Scientist: How does a nanobody grip a helix that mixes charged, polar and greasy side chains? That is the problem at this site on a YokE-like PH domain-containing protein from a Poribacteria bacterium.

The target: MTGSSMAAEFDRLPSKIKQLAEDLLFDESVRFCAIGGLFQPDFIILTTQRLLVLTEQIIGNLMYTTNRCNLEFEQIIQIDIDRTLWQKFTNQACLKIETSGVVYFVKGLSLGDAKQIITLVLASRP

The starting nanobody, numbered sequentially rather than by an antibody scheme: QVQLVETGGGLVQPGGSLRLSCTASGFNFEYLNFTWYRQAPGKQRELVAVIWSDDGSANYTDSVRGRFTISRDNTKNMVYLQMNSLKPEDTAVYYCNVLGLNSWGQGTQVTVSS

Colleague: Every structure and binding effect here is computed, not measured. In CDR2, binder W52 rests against target K115 and I118, D54 and D55 form salt bridges with K115, and N59 hydrogen-bonds to Q116 and touches T119. Framework L47 covers target T119, L122 and A123, while Q44 meets P126. Each trial edits the best binder so far, the incumbent.

Scientist: What is your verdict on D55S/N59L?

Colleague: Unfavourable; predicted binding goes down. Serine loses the salt bridge to target K115. Leucine lies against K115 and T119 but cannot keep the hydrogen bond to Q116. Either polar loss could be responsible.

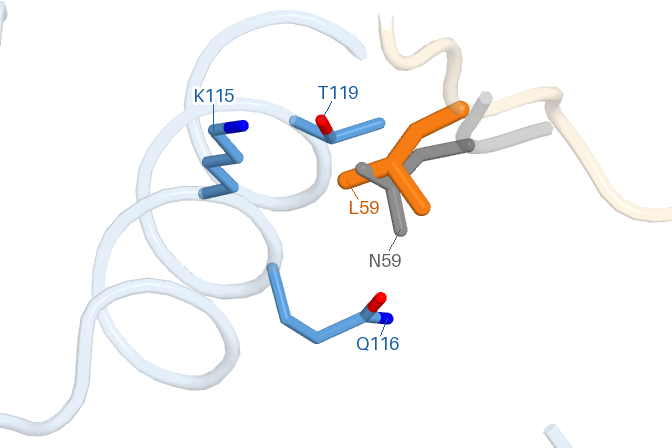
N59L beside target K115, Q116 and T119, with the old side chain gray, the new one orange and the target blue. Each close-up shows one of several predicted models, with close polar atoms joined by dashes; the text goes by what most predictions agree on, which may be fewer bonds.

Scientist: Does N33S/N59E bind more poorly than the incumbent?

Colleague: Yes, by prediction. In CDR1, serine gives up a faint contact with target R83. Glutamate still touches T119 but loses Q116, perhaps because it lacks asparagine's hydrogen-bond donor.

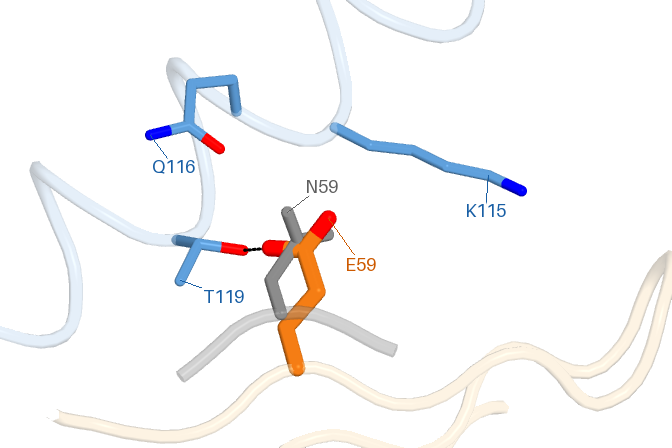
N59E with target K115, Q116 and T119.

Scientist: How is binding affected by D55Y/S57E?

Colleague: Negatively, in the prediction. Tyrosine finds no lasting contact, while E57, also in CDR2, forms its own salt bridge to target K115. Moving the acid apparently does not make up for replacing D55.

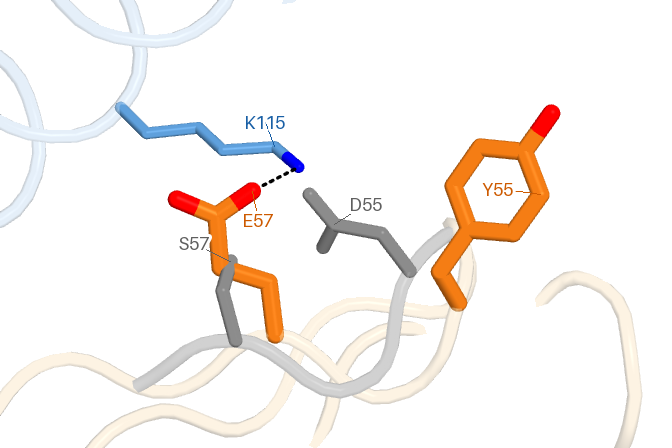
D55Y/S57E with target K115.

Scientist: With N33Y/D55W, does the binder hold on any differently?

Colleague: Yes, its predicted hold is far weaker. No reliable binding arrangement emerges, so the new contacts are unknown. Removing an acid that pairs with target K115 and adding bulky rings could both contribute.

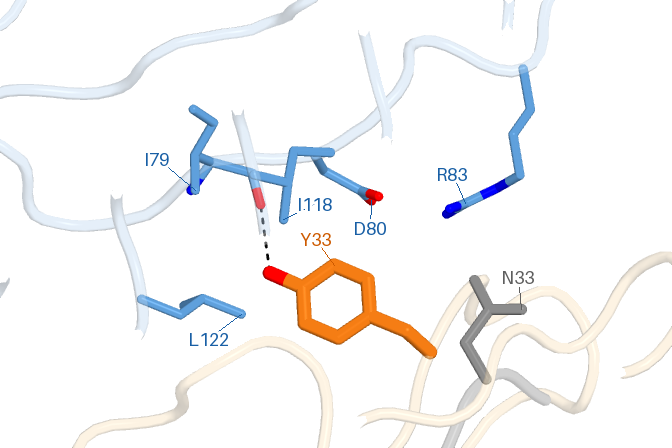
N33Y with target I79, D80, R83, I118 and L122.

Scientist: Where does W52Y/G100S stand against the incumbent?

Colleague: About level in predicted binding, so neither edit stays. Tyrosine keeps target K115 and trades I118 for I81. In CDR3, S100 touches D80 and makes a backbone hydrogen bond to Q78. Binder Y31, N33 and N59 also gain contacts, without a net benefit. Another aromatic seems tolerable at 52, at least in this pairing.

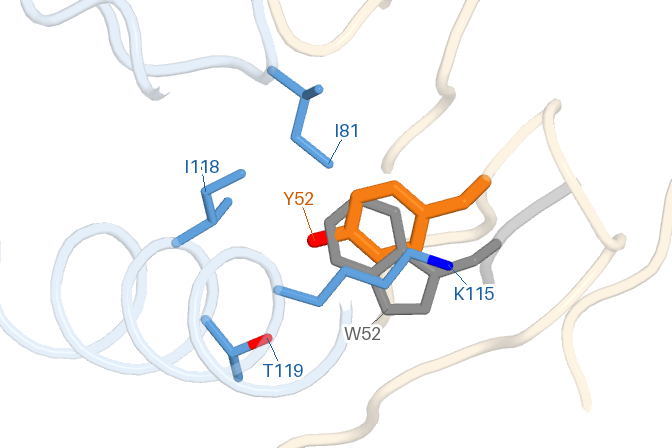
W52Y with target I81, K115, I118 and T119.

Scientist: Is S53D/N59M a stronger binder?

Colleague: No, it is expected to bind about as well, and the incumbent stands. D53 in CDR2 turns a faint contact with target R83 into a salt bridge. Methionine loses the Q116 hydrogen bond but lies along K115, Q116 and T119. Gains and losses may cancel.

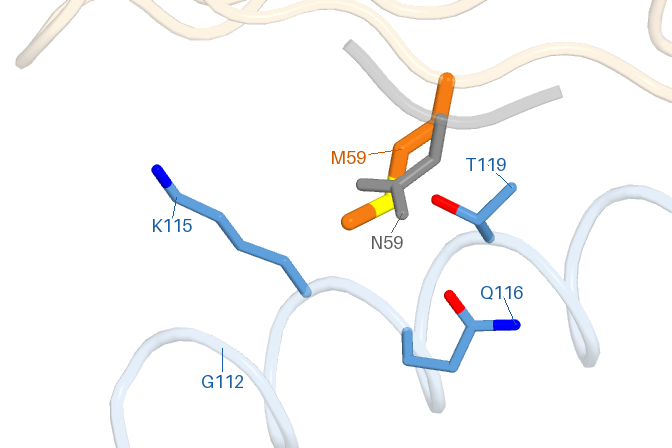
N59M with target G112, K115, Q116 and T119.

Scientist: How would you judge W52L/N59S?

Colleague: Very unfavourable; predicted binding drops sharply, with no dependable placement on the target. Leucine may be too small to replace the ring against target K115 and I118, and serine too short to reach Q116.

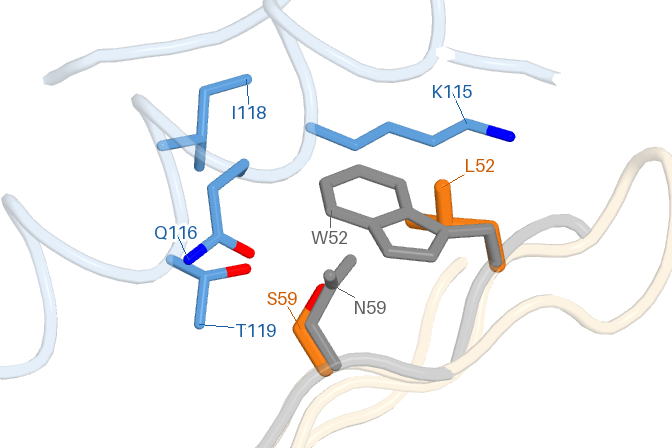
W52L/N59S laid onto the earlier design's pose, with target K115, Q116, I118 and T119.

Scientist: Does L32K/F34M bind more poorly than the incumbent?

Colleague: No, it is predicted to bind more strongly and becomes the incumbent. Neither CDR1 position touches the target consistently, before or after, so contacts don't explain the gain. An effect on loop shape is only a guess.

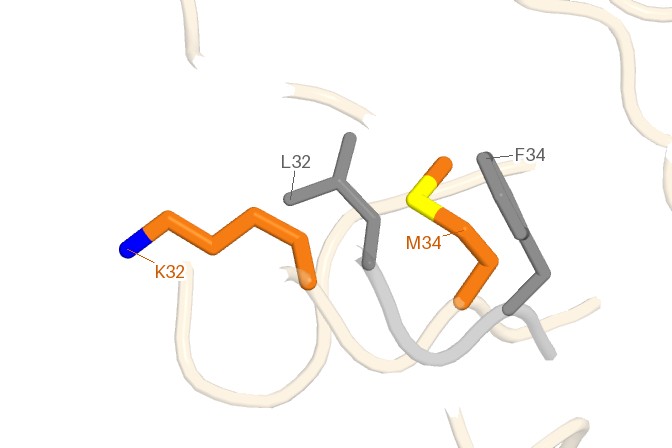
L32K/F34M, with no target residue close enough to be drawn.

Scientist: What does D54H/D55N do to binding?

Colleague: It lowers predicted binding greatly. In this incumbent, D54 pairs with target R83 as well as K115, and D55 with K115. Histidine only grazes L111, and asparagine only grazes K115. Since asparagine nearly matches aspartate in shape, charge is probably what this patch needs.

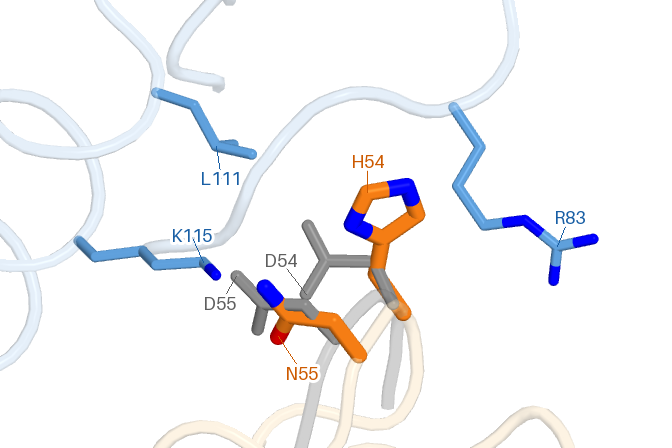
D54H/D55N with target R83, L111 and K115.

Scientist: Does swapping in V50L/G100M change the hold?

Colleague: Yes, the modelled hold weakens. L50 in CDR2 presses more closely on target T119, which N59 now hydrogen-bonds. M100 spreads over Q78, I79 and D80, with a backbone hydrogen bond to Q78. But binder D54 loses R83 and L99 loses D80, so the added bulk may displace useful contacts.

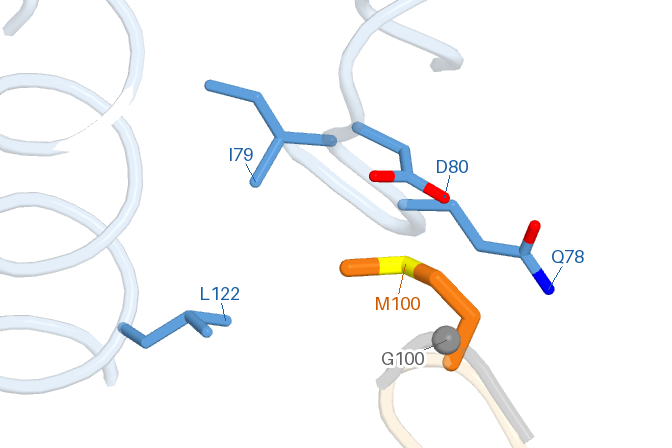
G100M with target Q78, I79, D80 and L122.

Scientist: Where does S57Y/G100D fall relative to the incumbent?

Colleague: Behind it in predicted binding. Tyrosine loses serine's light touch on target K115. D100 sits near target D80, where like charges probably repel, and binder L99 loses its contact with D80.

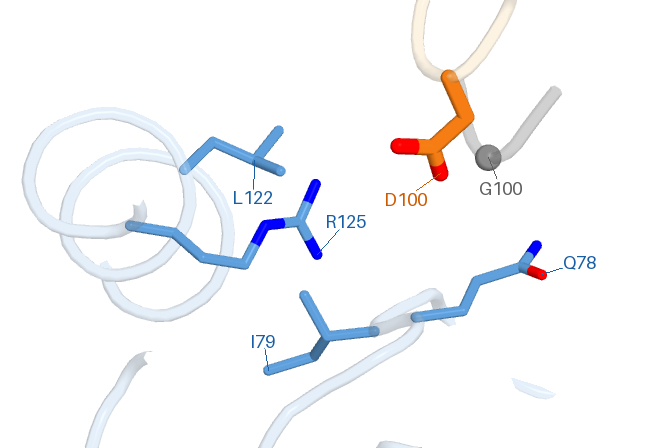
G100D with target Q78, I79, L122 and R125.

Scientist: Is W52D/N59D stronger?

Colleague: No, it is predicted to be far weaker, with no trustworthy docked structure. Acids near target K115 might seem attractive, but these replace the ring that covers I118 and the amide that bonds to Q116.

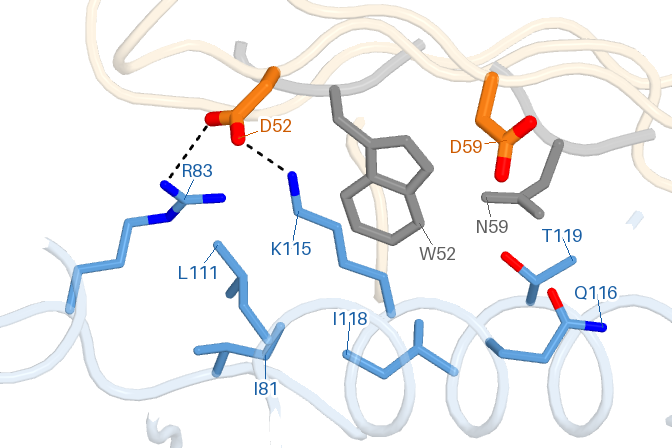
W52D/N59D with target I81, R83, L111, K115, Q116, I118 and T119.

Scientist: What is your verdict on D54G/S57A?

Colleague: Unfavourable; computed binding falls. Glycine gives up the salt bridges to target R83 and K115, while alanine brushes K115 much as serine does. The missing acid is the likelier cause.

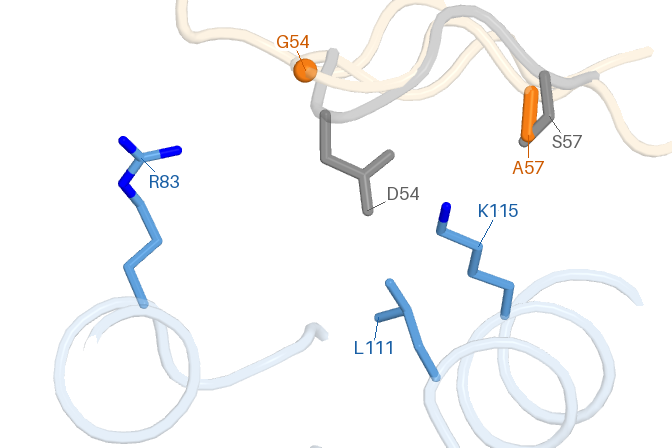
D54G/S57A with target R83, L111 and K115.

Scientist: Does S57I/L99Y bind more poorly than the incumbent?

Colleague: Yes, that is the prediction. Isoleucine drifts clear of target K115. In CDR3, tyrosine keeps L122, exchanges D80 for I118 and hydrogen-bonds to the I79 backbone, while binder N59 gains a bond to T119. Those gains leave the decline unexplained.

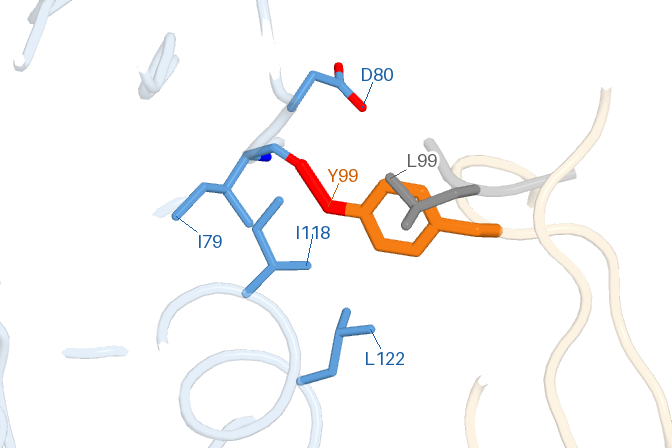
L99Y with target I79, D80, I118 and L122.

Scientist: How does binding respond to W52V/D54A?

Colleague: Very negatively, by prediction, and no convincing complex forms. Both the ring against target K115 and I118 and the acid pairing with R83 and K115 are gone, so their effects cannot be separated.

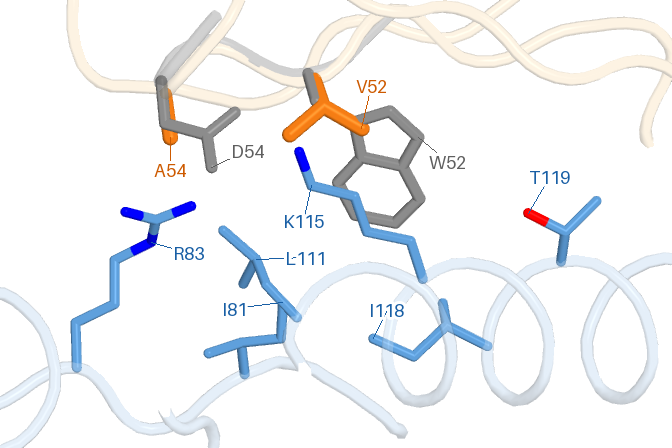
W52V/D54A laid onto the earlier design's pose, with target I81, R83, L111, K115, I118 and T119.

Scientist: Does Y31D/L99M hold the target any differently?

Colleague: Yes, it is predicted to hold on better and becomes the incumbent. Binder position 31, in CDR1, has no stable contact either way. Position 99 keeps target L122 and shifts from charged D80 to nonpolar I118, plausibly a better match for methionine, though D31 may contribute indirectly.

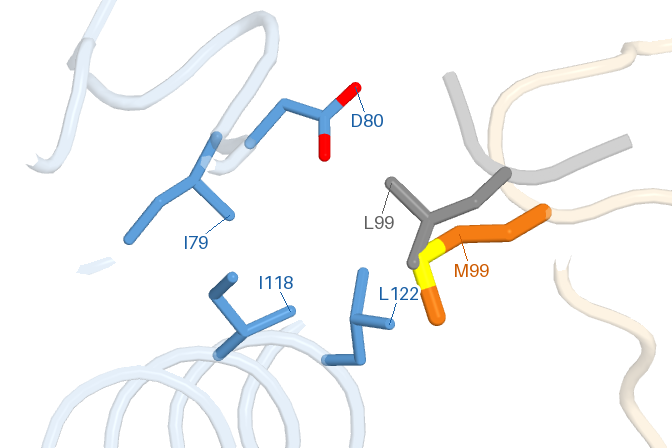
L99M with target I79, D80, I118 and L122.

Scientist: Where does D31Y/M99Q stand?

Colleague: Behind the incumbent in predicted binding. The restored tyrosine only skims target R83. Glutamine keeps L122 and hydrogen-bonds to the I79 backbone but loses I118. A polar tip may suit this greasy patch less well, although the reversal at 31 could also matter.

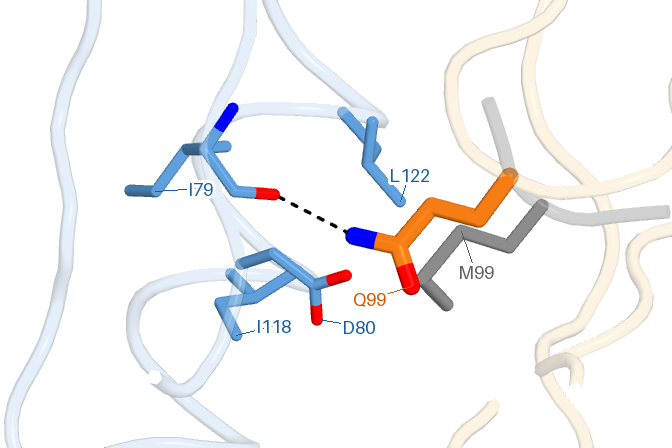
M99Q with target I79, D80, I118 and L122.

Scientist: Which design is best overall?

Colleague: The one carrying Y31D/L32K/F34M/L99M. Its predicted binding is far better than the start's, with moderate confidence in the interface.

Its sequence: QVQLVETGGGLVQPGGSLRLSCTASGFNFEDKNMTWYRQAPGKQRELVAVIWSDDGSANYTDSVRGRFTISRDNTKNMVYLQMNSLKPEDTAVYYCNVMGLNSWGQGTQVTVSS

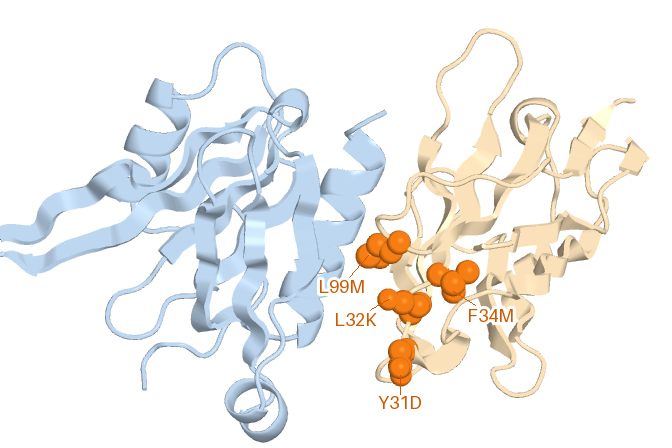
The whole final complex, with the target pale blue, the binder pale orange and side chains that differ from the start as orange spheres.

Scientist: So what does this target want from a binder?

Colleague: The predictions favour acids at binder 54 and 55 for target K115, an aromatic at 52 against K115's stem and I118, and a flexible nonpolar side chain at 99 over I118 and L122. Small S57 hydrogen-bonds to K115 in the final model, and N59 to Q116. The framework adds L47 on the helix, Q44 on target P126 and D62 paired with target R31, though none of these is varied. The CDR1 changes belong to the favoured design without contacts to explain them.

The predictions argue against removing the acids at 54 and 55, losing the ring at 52, enlarging 57 or placing an acid near target D80. Because the edits come in pairs, each single-position preference remains an inference.